Biochemist: The target is the DUF6892 domain-containing protein from Labilithrix luteola.

Target sequence: MDRNLKLAVISVLMEKGLYTFDDAPFAKIGDLTKRMTKVLDYFDKLELSEEQLAAVDEINPDGGDLVYQSVFGGGEGNNIFRDNLKKLKIRSLEGIGACKNLKTLKLDDEFSRKNLKIAPLGELAELEVVDIDVAFTELEALLSCRKLKKASMGGGLTDEEQAVVDELLKRGVEVWVDSRRQPNPS

Starting minibinder: MAEVTVLIRRKRLLLKDEVLFVDRREIIFKAYDQGYEDVDLSNAIVEVRLVDGKFEFEVTVRARPR

Folding the sequences together gives this model.
């Protein structure tokens, strides 16, 4: 699982009270960059149970979430968060299928790389909403999401991508392309 | 065209290039959910409050009823 995707998953667990971070091992590290690096490595090695992963029904990271406060030290508007924004971008969705009950994925441009490959979303039988604020690729994966209700994506679609959008619209999916609502056929 | 007010909640104030930032797409989607389209952002009125430890953006825009 991508390190930043895993942080977003841990974020959900912390906000639900299904995981609690113990900061005591890290509290004595005075260098904030060193502390951040150690905490990131700890979360990367953290093992999540099937029950924890099944409880993840929405991924919608916010920079003020508890996991980011744990990583960047205090969660105030200081420079550590801003100076490390690139470290928050999710680069891959590989392993997201372990969140088998995921209904909603929302990523703004702070949390997603450009041209994110979404093929792994095809494993998510319960997925209802995909809202990614940057261009992403492999749109055909959404055709496997039979419960999909809403999809929002960037513009500049290829003919093949437009065909996926057209099929989603025929199914009654609410589709947005480049912030413009696409009309469903009558 | 009518006035529509949407609420956006964030745990942090977001600054982009030293300007308070509210995601225009979120404004558009929330207005659409209230029955509006063709959102005009050029004269948006934004009010910010702290409610239950979260920042609440009250954004008033003009838009076309669906």
């Amino acid at each position: 699982m991508d390190r930043n995707l895993k942080l977003a998953v841990i974020s959900v667990l912390m906000e639900k009270g299904l995981y609690t971070f113990d900061d005591a091992p890290f509290a004595k590290i005075g260098d904030l960059t060193k502390r951040m690096t150690k905490v990131l490595d700890y979360f990367d090695k953290l093992e999540l149970s099937e029950e924890q992963l099944a409880a993840v029904d929405e991924i919608n990271p916010d920079g003020g979430d508890l996991v980011y406060q744990s990583v960047f030290g205090g969660g105030e508007g200081n420079n550590i968060f801003r100076d490390n924004l690139k470290k928050l971008k999710i680069r891959s969705l590989e392993g997201i299928g372990a969140c088998k009950n995921l209904k909603t994925l929302k990523l703004d441009d702070e949390f997603s790389r450009k041209n994110l490959k979404i093929a792994p979303l095809g494993e998510l039988a319960e997925l209802e909403v995909v809202d990614i604020d940057v261009a992403f690729t492999e749109l055909e994966a959404l055709l496997s999401c039979r419960k999909l209700k809403k999809a929002s994506m960037g513009g500049g679609l290829t003919d093949e991508e437009q065909a996926v959008v057209d099929e989603l619209l025929k199914r009654g999916v609410e589709v947005w392309v480049d912030s413009r609502r696409q009309p469903n056929p009558s | 065209m009518a006035e529509v007010t949407v609420l956006i909640r964030r745990k942090r104030l977001l600054l982009k290039d030293e300007v308070l930032f509210v995601d225009r797409r979120e404004i558009i989607f929330k207005a659409y959910d209230q029955g509006y389209e063709d959102v005009d952002l050029s004269n948006a009125i934004v009010e910010v409050r702290l409610v239950d430890g979260k920042f609440e953006f009250e954004v008033t825009v003009r838009a076309r009823p669906r």

Structural biologist: All the structures and binding effects here come from computation rather than experiment.

Biochemist: What do R12P, L14D and F29M do to the starting design, our baseline?

Structural biologist: Predicted affinity is essentially unchanged, so the baseline stays. In the binder's loop, proline gives up R12's contacts with target G63, G64, E76 and F81, while D14 loses leucine's contact with target E110. In the helix, M29 still meets target W176. The binder shifts, and the contacts don't explain why these losses are tolerated.

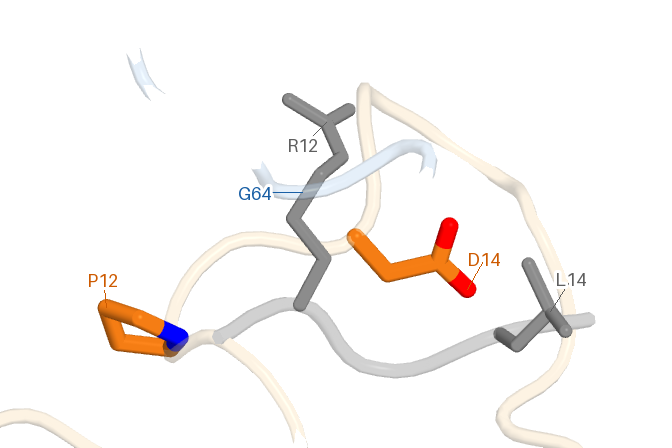
R12P and L14D near target G64, with the old binder laid onto the new pose, old side chains gray, new ones orange and target residues blue. Each close-up shows one of several predicted models, with close polar atoms joined by dashes; the description keeps to bonds found in a majority of the models.

Biochemist: What about K11E, D23N and F29Q?

Structural biologist: Predicted affinity is far lower, and the mutant can't be placed reliably. Binder K11 forms salt bridges with target E15 and D65, so reversing its charge plausibly turns attraction into repulsion, though the helix edits may contribute.

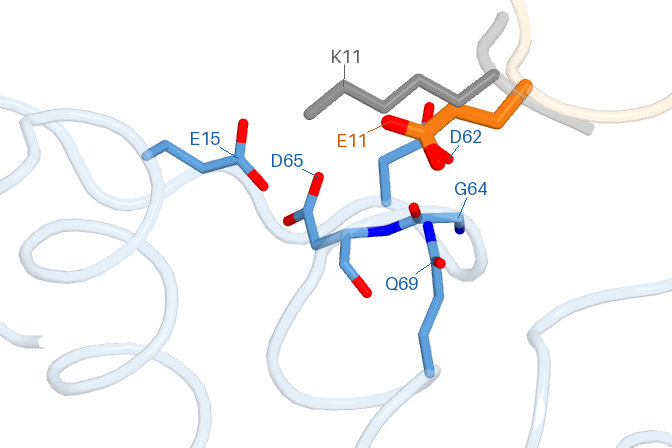
K11E laid onto the earlier pose, near target E15, D62 and D65.

Biochemist: And F29Q with L7R?

Structural biologist: It performs about like the baseline in silico and isn't kept. Strand position 7 has no stable target contact either way. Binder Q29 replaces phenylalanine's packing against target K150 and S152 with hydrogen bonds and still touches W176, suggesting an aromatic ring isn't essential here.

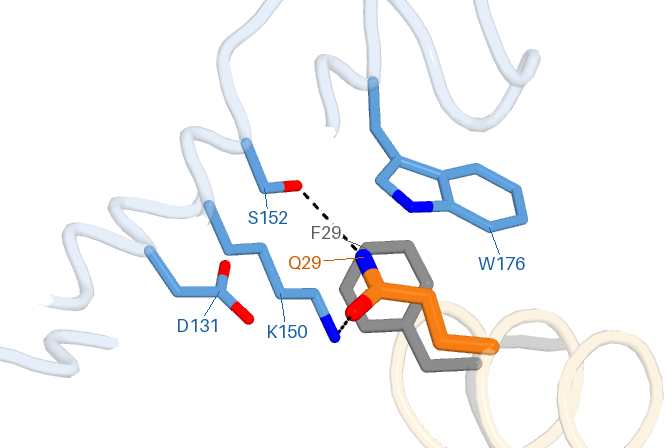
F29Q among target D131, K150, S152 and W176.

Biochemist: How do R10N, K11H and Y32I fare?

Structural biologist: This mutant is expected to be a much weaker binder. Its placement is uncertain, but it removes two positive charges facing target E15, D62 and D65, plus the ring lying against target W176 and R181. Any of these could matter.

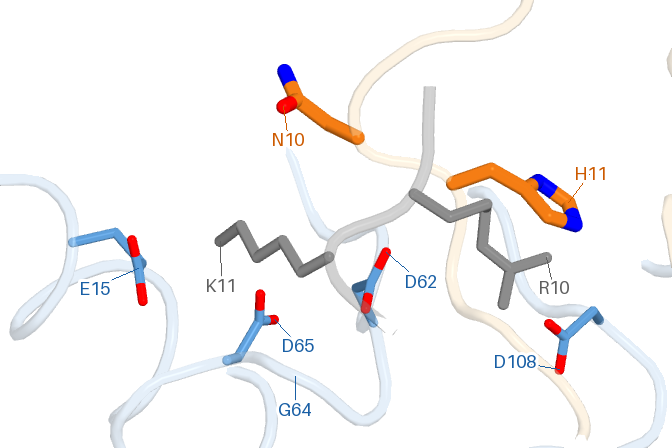
K11H and R10N laid onto the earlier pose, near target E15, D62 and D65.

Biochemist: Suppose R10N comes with F29W and Y32W.

Structural biologist: Predicted affinity decreases, and no dependable pose emerges. Asparagine can't reproduce binder R10's salt bridge to target D62, and two tryptophans might crowd the surface around target W176.

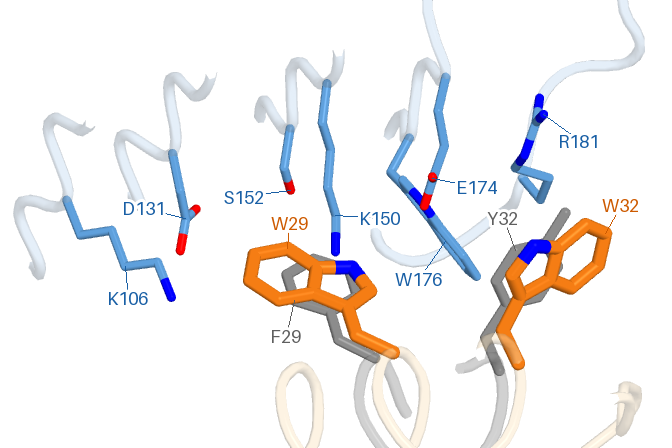
F29W and Y32W near target K150, W176 and R181.

Biochemist: What happens with K11H, I28Q and F29Y?

Structural biologist: The mutant underperforms in silico. Its new contacts are uncertain, but losing binder K11's charge or I28's nonpolar contact with target W176 could be responsible.

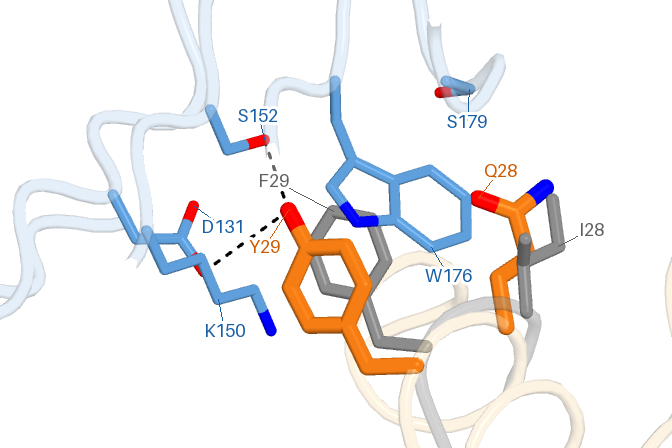
F29Y and I28Q near target K150, S152, W176 and S179.

Biochemist: And I28E with Y32F?

Structural biologist: The pair is predicted to destabilize the complex greatly, leaving no trustworthy pose. A charge replaces the isoleucine against target W176, and phenylalanine lacks the hydroxyl that probably makes binder Y32's hydrogen bond to target R181.

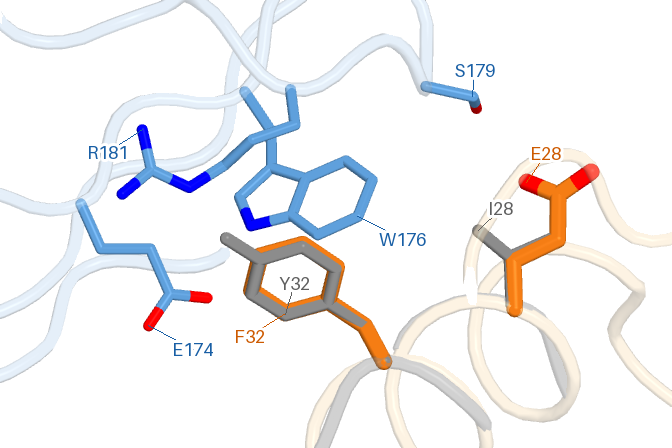
Y32F and I28E laid onto the earlier pose, near target W176 and R181.

Biochemist: What do R24K and V39P do?

Structural biologist: Predicted affinity increases sharply, and this becomes the baseline. Neither K24 in the helix nor P39 in a loop holds a target contact, and the old R24 only grazes target S179. Elsewhere, binder R12 gains a salt bridge to target E110, while binder K16 loses one to target D109. Proline may stiffen its loop, but the contacts don't clearly explain the gain.

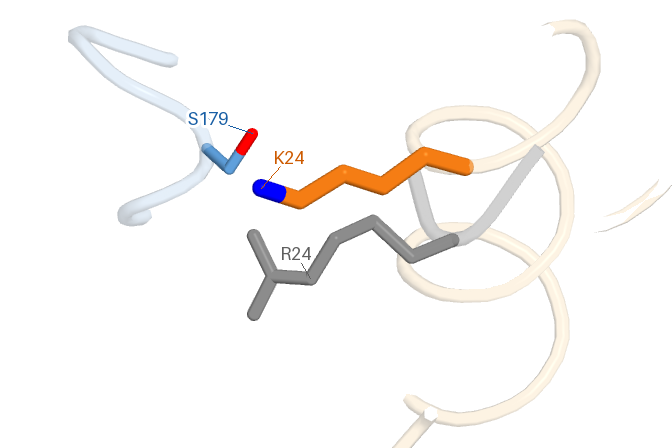
R24K near target S179.

Biochemist: From there, how about R25V and F29E?

Structural biologist: Predicted affinity is lower. Valine still touches target D133 but loses arginine's salt bridges to D131 and D133. Binder E29 pairs with target K150 yet sits near target D131. Both edits probably suit this acidic patch less well.

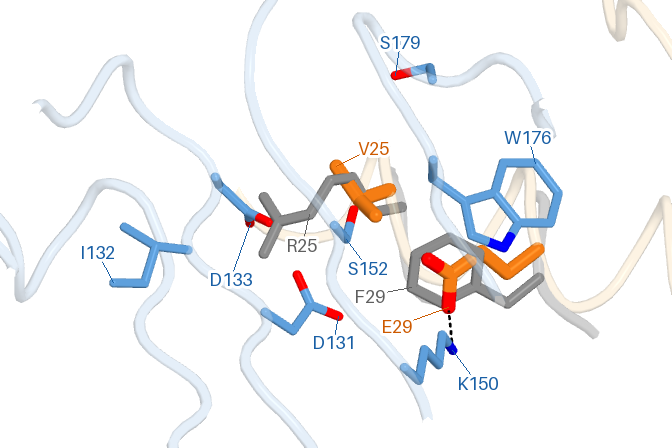
F29E and R25V near target D131, D133, K150 and W176.

Biochemist: What of F21K, K24R and E26Y?

Structural biologist: This mutant underperforms badly in silico, with no reliable placement. Tyrosine can't preserve binder E26's salt bridge to target K106, and K24R undoes an adopted edit, whereas binder F21 only brushes target D109. Their effects can't be separated.

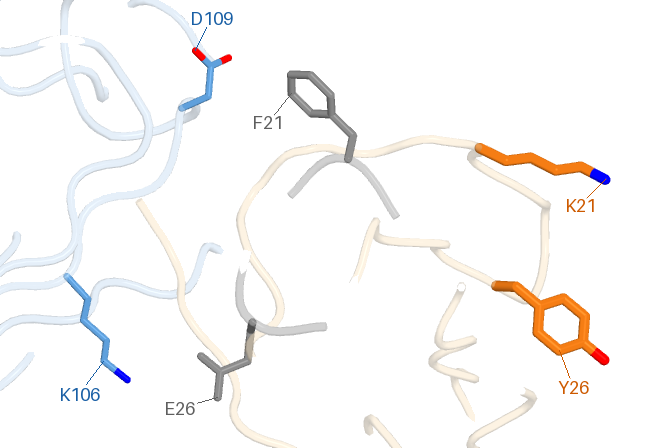
E26Y and F21K laid onto the earlier pose, near target K106 and D109.

Biochemist: And L13D with Y32W?

Structural biologist: A much weaker binder is expected. Tryptophan keeps tyrosine's contacts with target W176 and R181, and D13 loses only a glancing contact with target R82. However, the binder shifts, breaking its R10 salt bridge to target D108 and its K11 backbone hydrogen bond to target D62. Extra bulk or the loop's added negative charge could cause that.

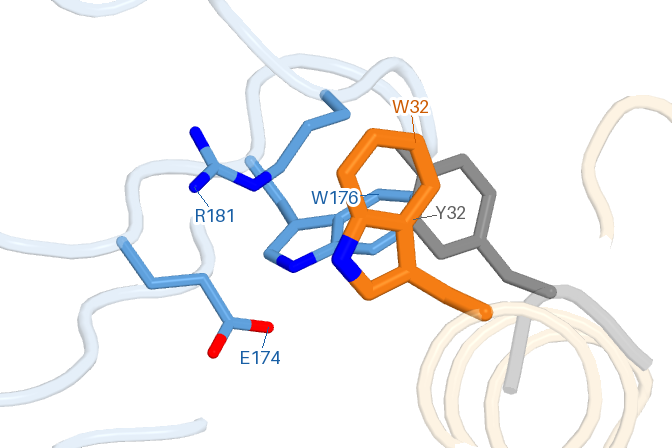
Y32W beside target E174, W176 and R181.

Biochemist: How do R12Q, L13S and F29H compare?

Structural biologist: They are predicted to destabilize the complex. Glutamine loses arginine's salt bridge to target E110 and its packing with G63 and F81. Binder S13 now meets target G63, and binder H29 hydrogen-bonds to target K150, but these apparently don't compensate. The pose moves, again losing the backbone hydrogen bond to target D62.

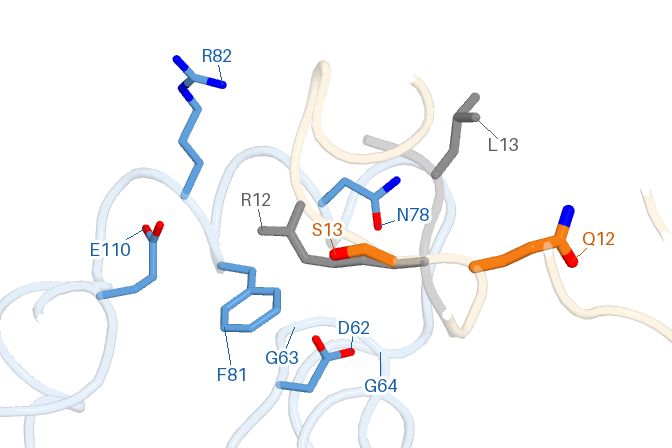
R12Q and L13S near target G63, G64, F81 and E110.

Biochemist: What about K11E with F29M?

Structural biologist: Predicted affinity decreases steeply. Binder E11 faces the like-charged target E15, lysine's salt bridges vanish, and the binder shifts. Its M29 still rests against target K150 and W176. Since methionine appears in an earlier, tolerated mutant, the charge reversal is the likelier cause.

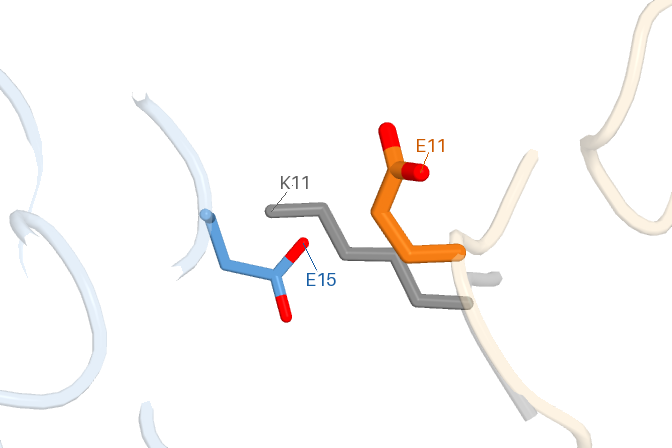
K11E beside target E15, with the old binder laid onto the new pose.

Biochemist: And K11S, F21R and V22K?

Structural biologist: This mutant outperforms the baseline in silico and replaces it. Serine gives up lysine's salt bridges but keeps the backbone hydrogen bond to target D62 and hydrogen-bonds to D65, while binder K54 takes over the pairing with target E15. In the helix, K22 forms a salt bridge with target E110, which valine scarcely reaches, and R21 has no lasting contact. The new polar contacts plausibly help, though no edit is isolated.

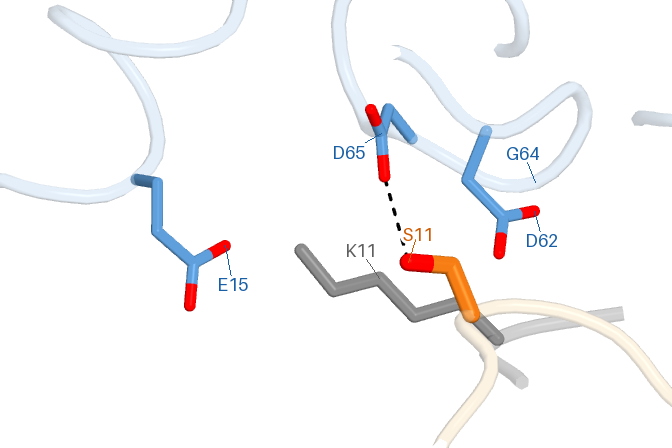
K11S among target E15, D62, G64 and D65.

Biochemist: What follows from S11K, K22V and F29Y?

Structural biologist: Predicted affinity is much lower. Binder K11 regains its salt bridges, and Y29 hydrogen-bonds to target D131 and S152. But the pose changes, and binder K22's link to target E110 and binder K54's to target E15 disappear. The new contacts seemingly can't offset the rearrangement.

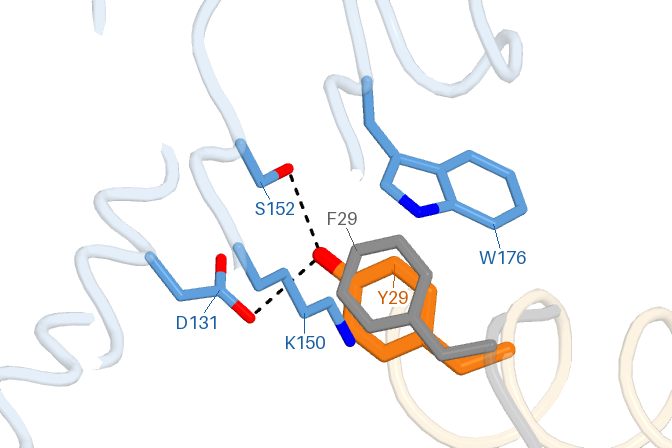
F29Y among target D131, K150, S152 and W176.

Biochemist: How about R10Q, R12Q and I28E?

Structural biologist: Together they are predicted to destabilize the complex substantially. Binder Q10 loses the salt bridge to target D62, although binder Q12 and K22 now engage that residue. Binder E28 trades packing against target W176 for a hydrogen bond to S179. All three edits make the binder more negative, probably a poor match for this acidic surface.

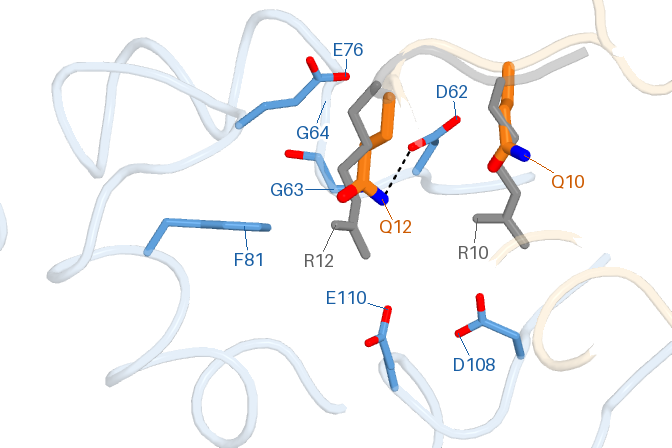
R12Q and R10Q near target D62, G63, G64 and E76.

Biochemist: What do S11M, R25H and F29H give?

Structural biologist: The mutant is expected to bind far more weakly. Methionine loses serine's hydrogen bond to target D65. Binder H25, likely uncharged, offers target D131 and D133 hydrogen bonds in place of salt bridges. Binder H29 still meets target K150 and W176, but binder E26 loses its bridge to target K106. Weaker charge pairing may explain much of the drop.

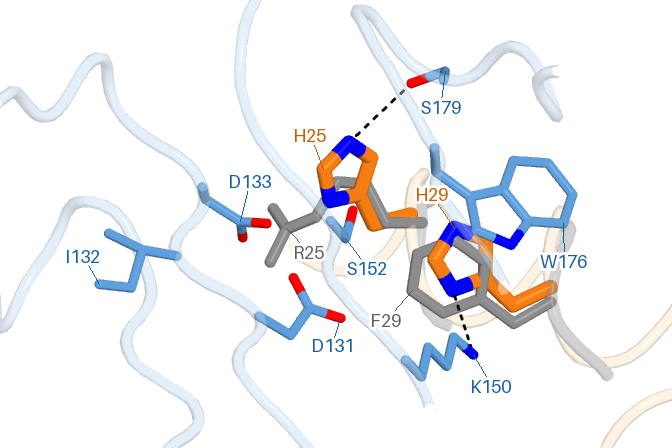
R25H and F29H near target D131, D133, K150 and W176.

Biochemist: And R21K with E47R?

Structural biologist: Predicted affinity stays about level, so the baseline stands. Neither helix position 21 nor strand position 47 steadily contacts the target before or after, which probably explains the tolerance.

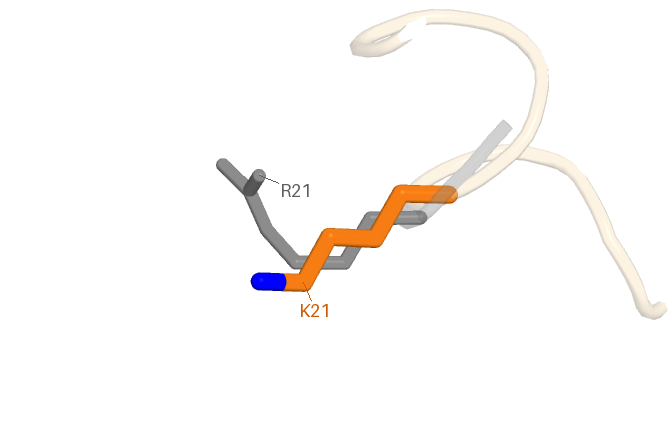
R21K, with no target residue close enough to draw.

Biochemist: Which design is best overall?

Structural biologist: The one carrying R24K and V39P together with K11S, F21R and V22K. Its predicted affinity is far higher than the starting design's, and its interface is modelled with confidence.

Final sequence: MAEVTVLIRRSRLLLKDEVLRKDKREIIFKAYDQGYEDPDLSNAIVEVRLVDGKFEFEVTVRARPR

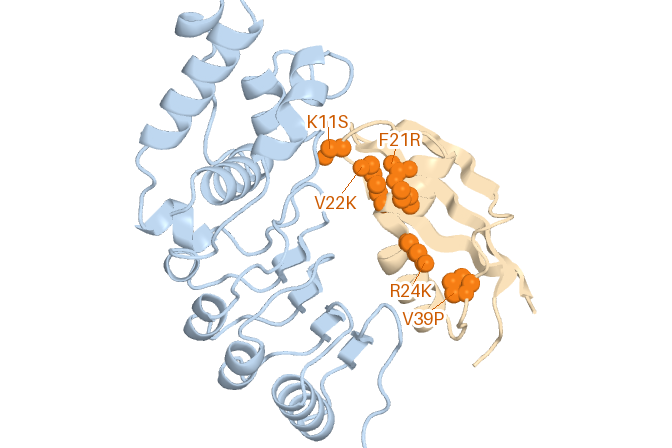
The whole final complex, target pale blue and binder pale orange, with side chains that differ from the start as orange spheres.

Biochemist: So what does this target want from a binder?

Structural biologist: The predictions favor positive charges placed against its acidic residues: binder R10, K22, R25 and K54 meet target D62, E110, the D131/D133 pair and E15, respectively. Binder E26 supplies the opposite pairing with target K106. At binder position 11, serine or lysine can fit, with the backbone hydrogen bond to target D62 intact, and the best design uses serine.

Around target W176, they favor nonpolar and aromatic side chains, namely binder I28, F29 and Y32, though position 29 can tolerate glutamine or methionine. Binder K24 and P39 are worth retaining despite lacking steady contacts.

The predictions disfavor mutants with acidic residues at binder positions 11, 13, 28 or 29, and those replacing R10, R25 or Y32. Because the edits come in groups, each single-position preference remains an inference.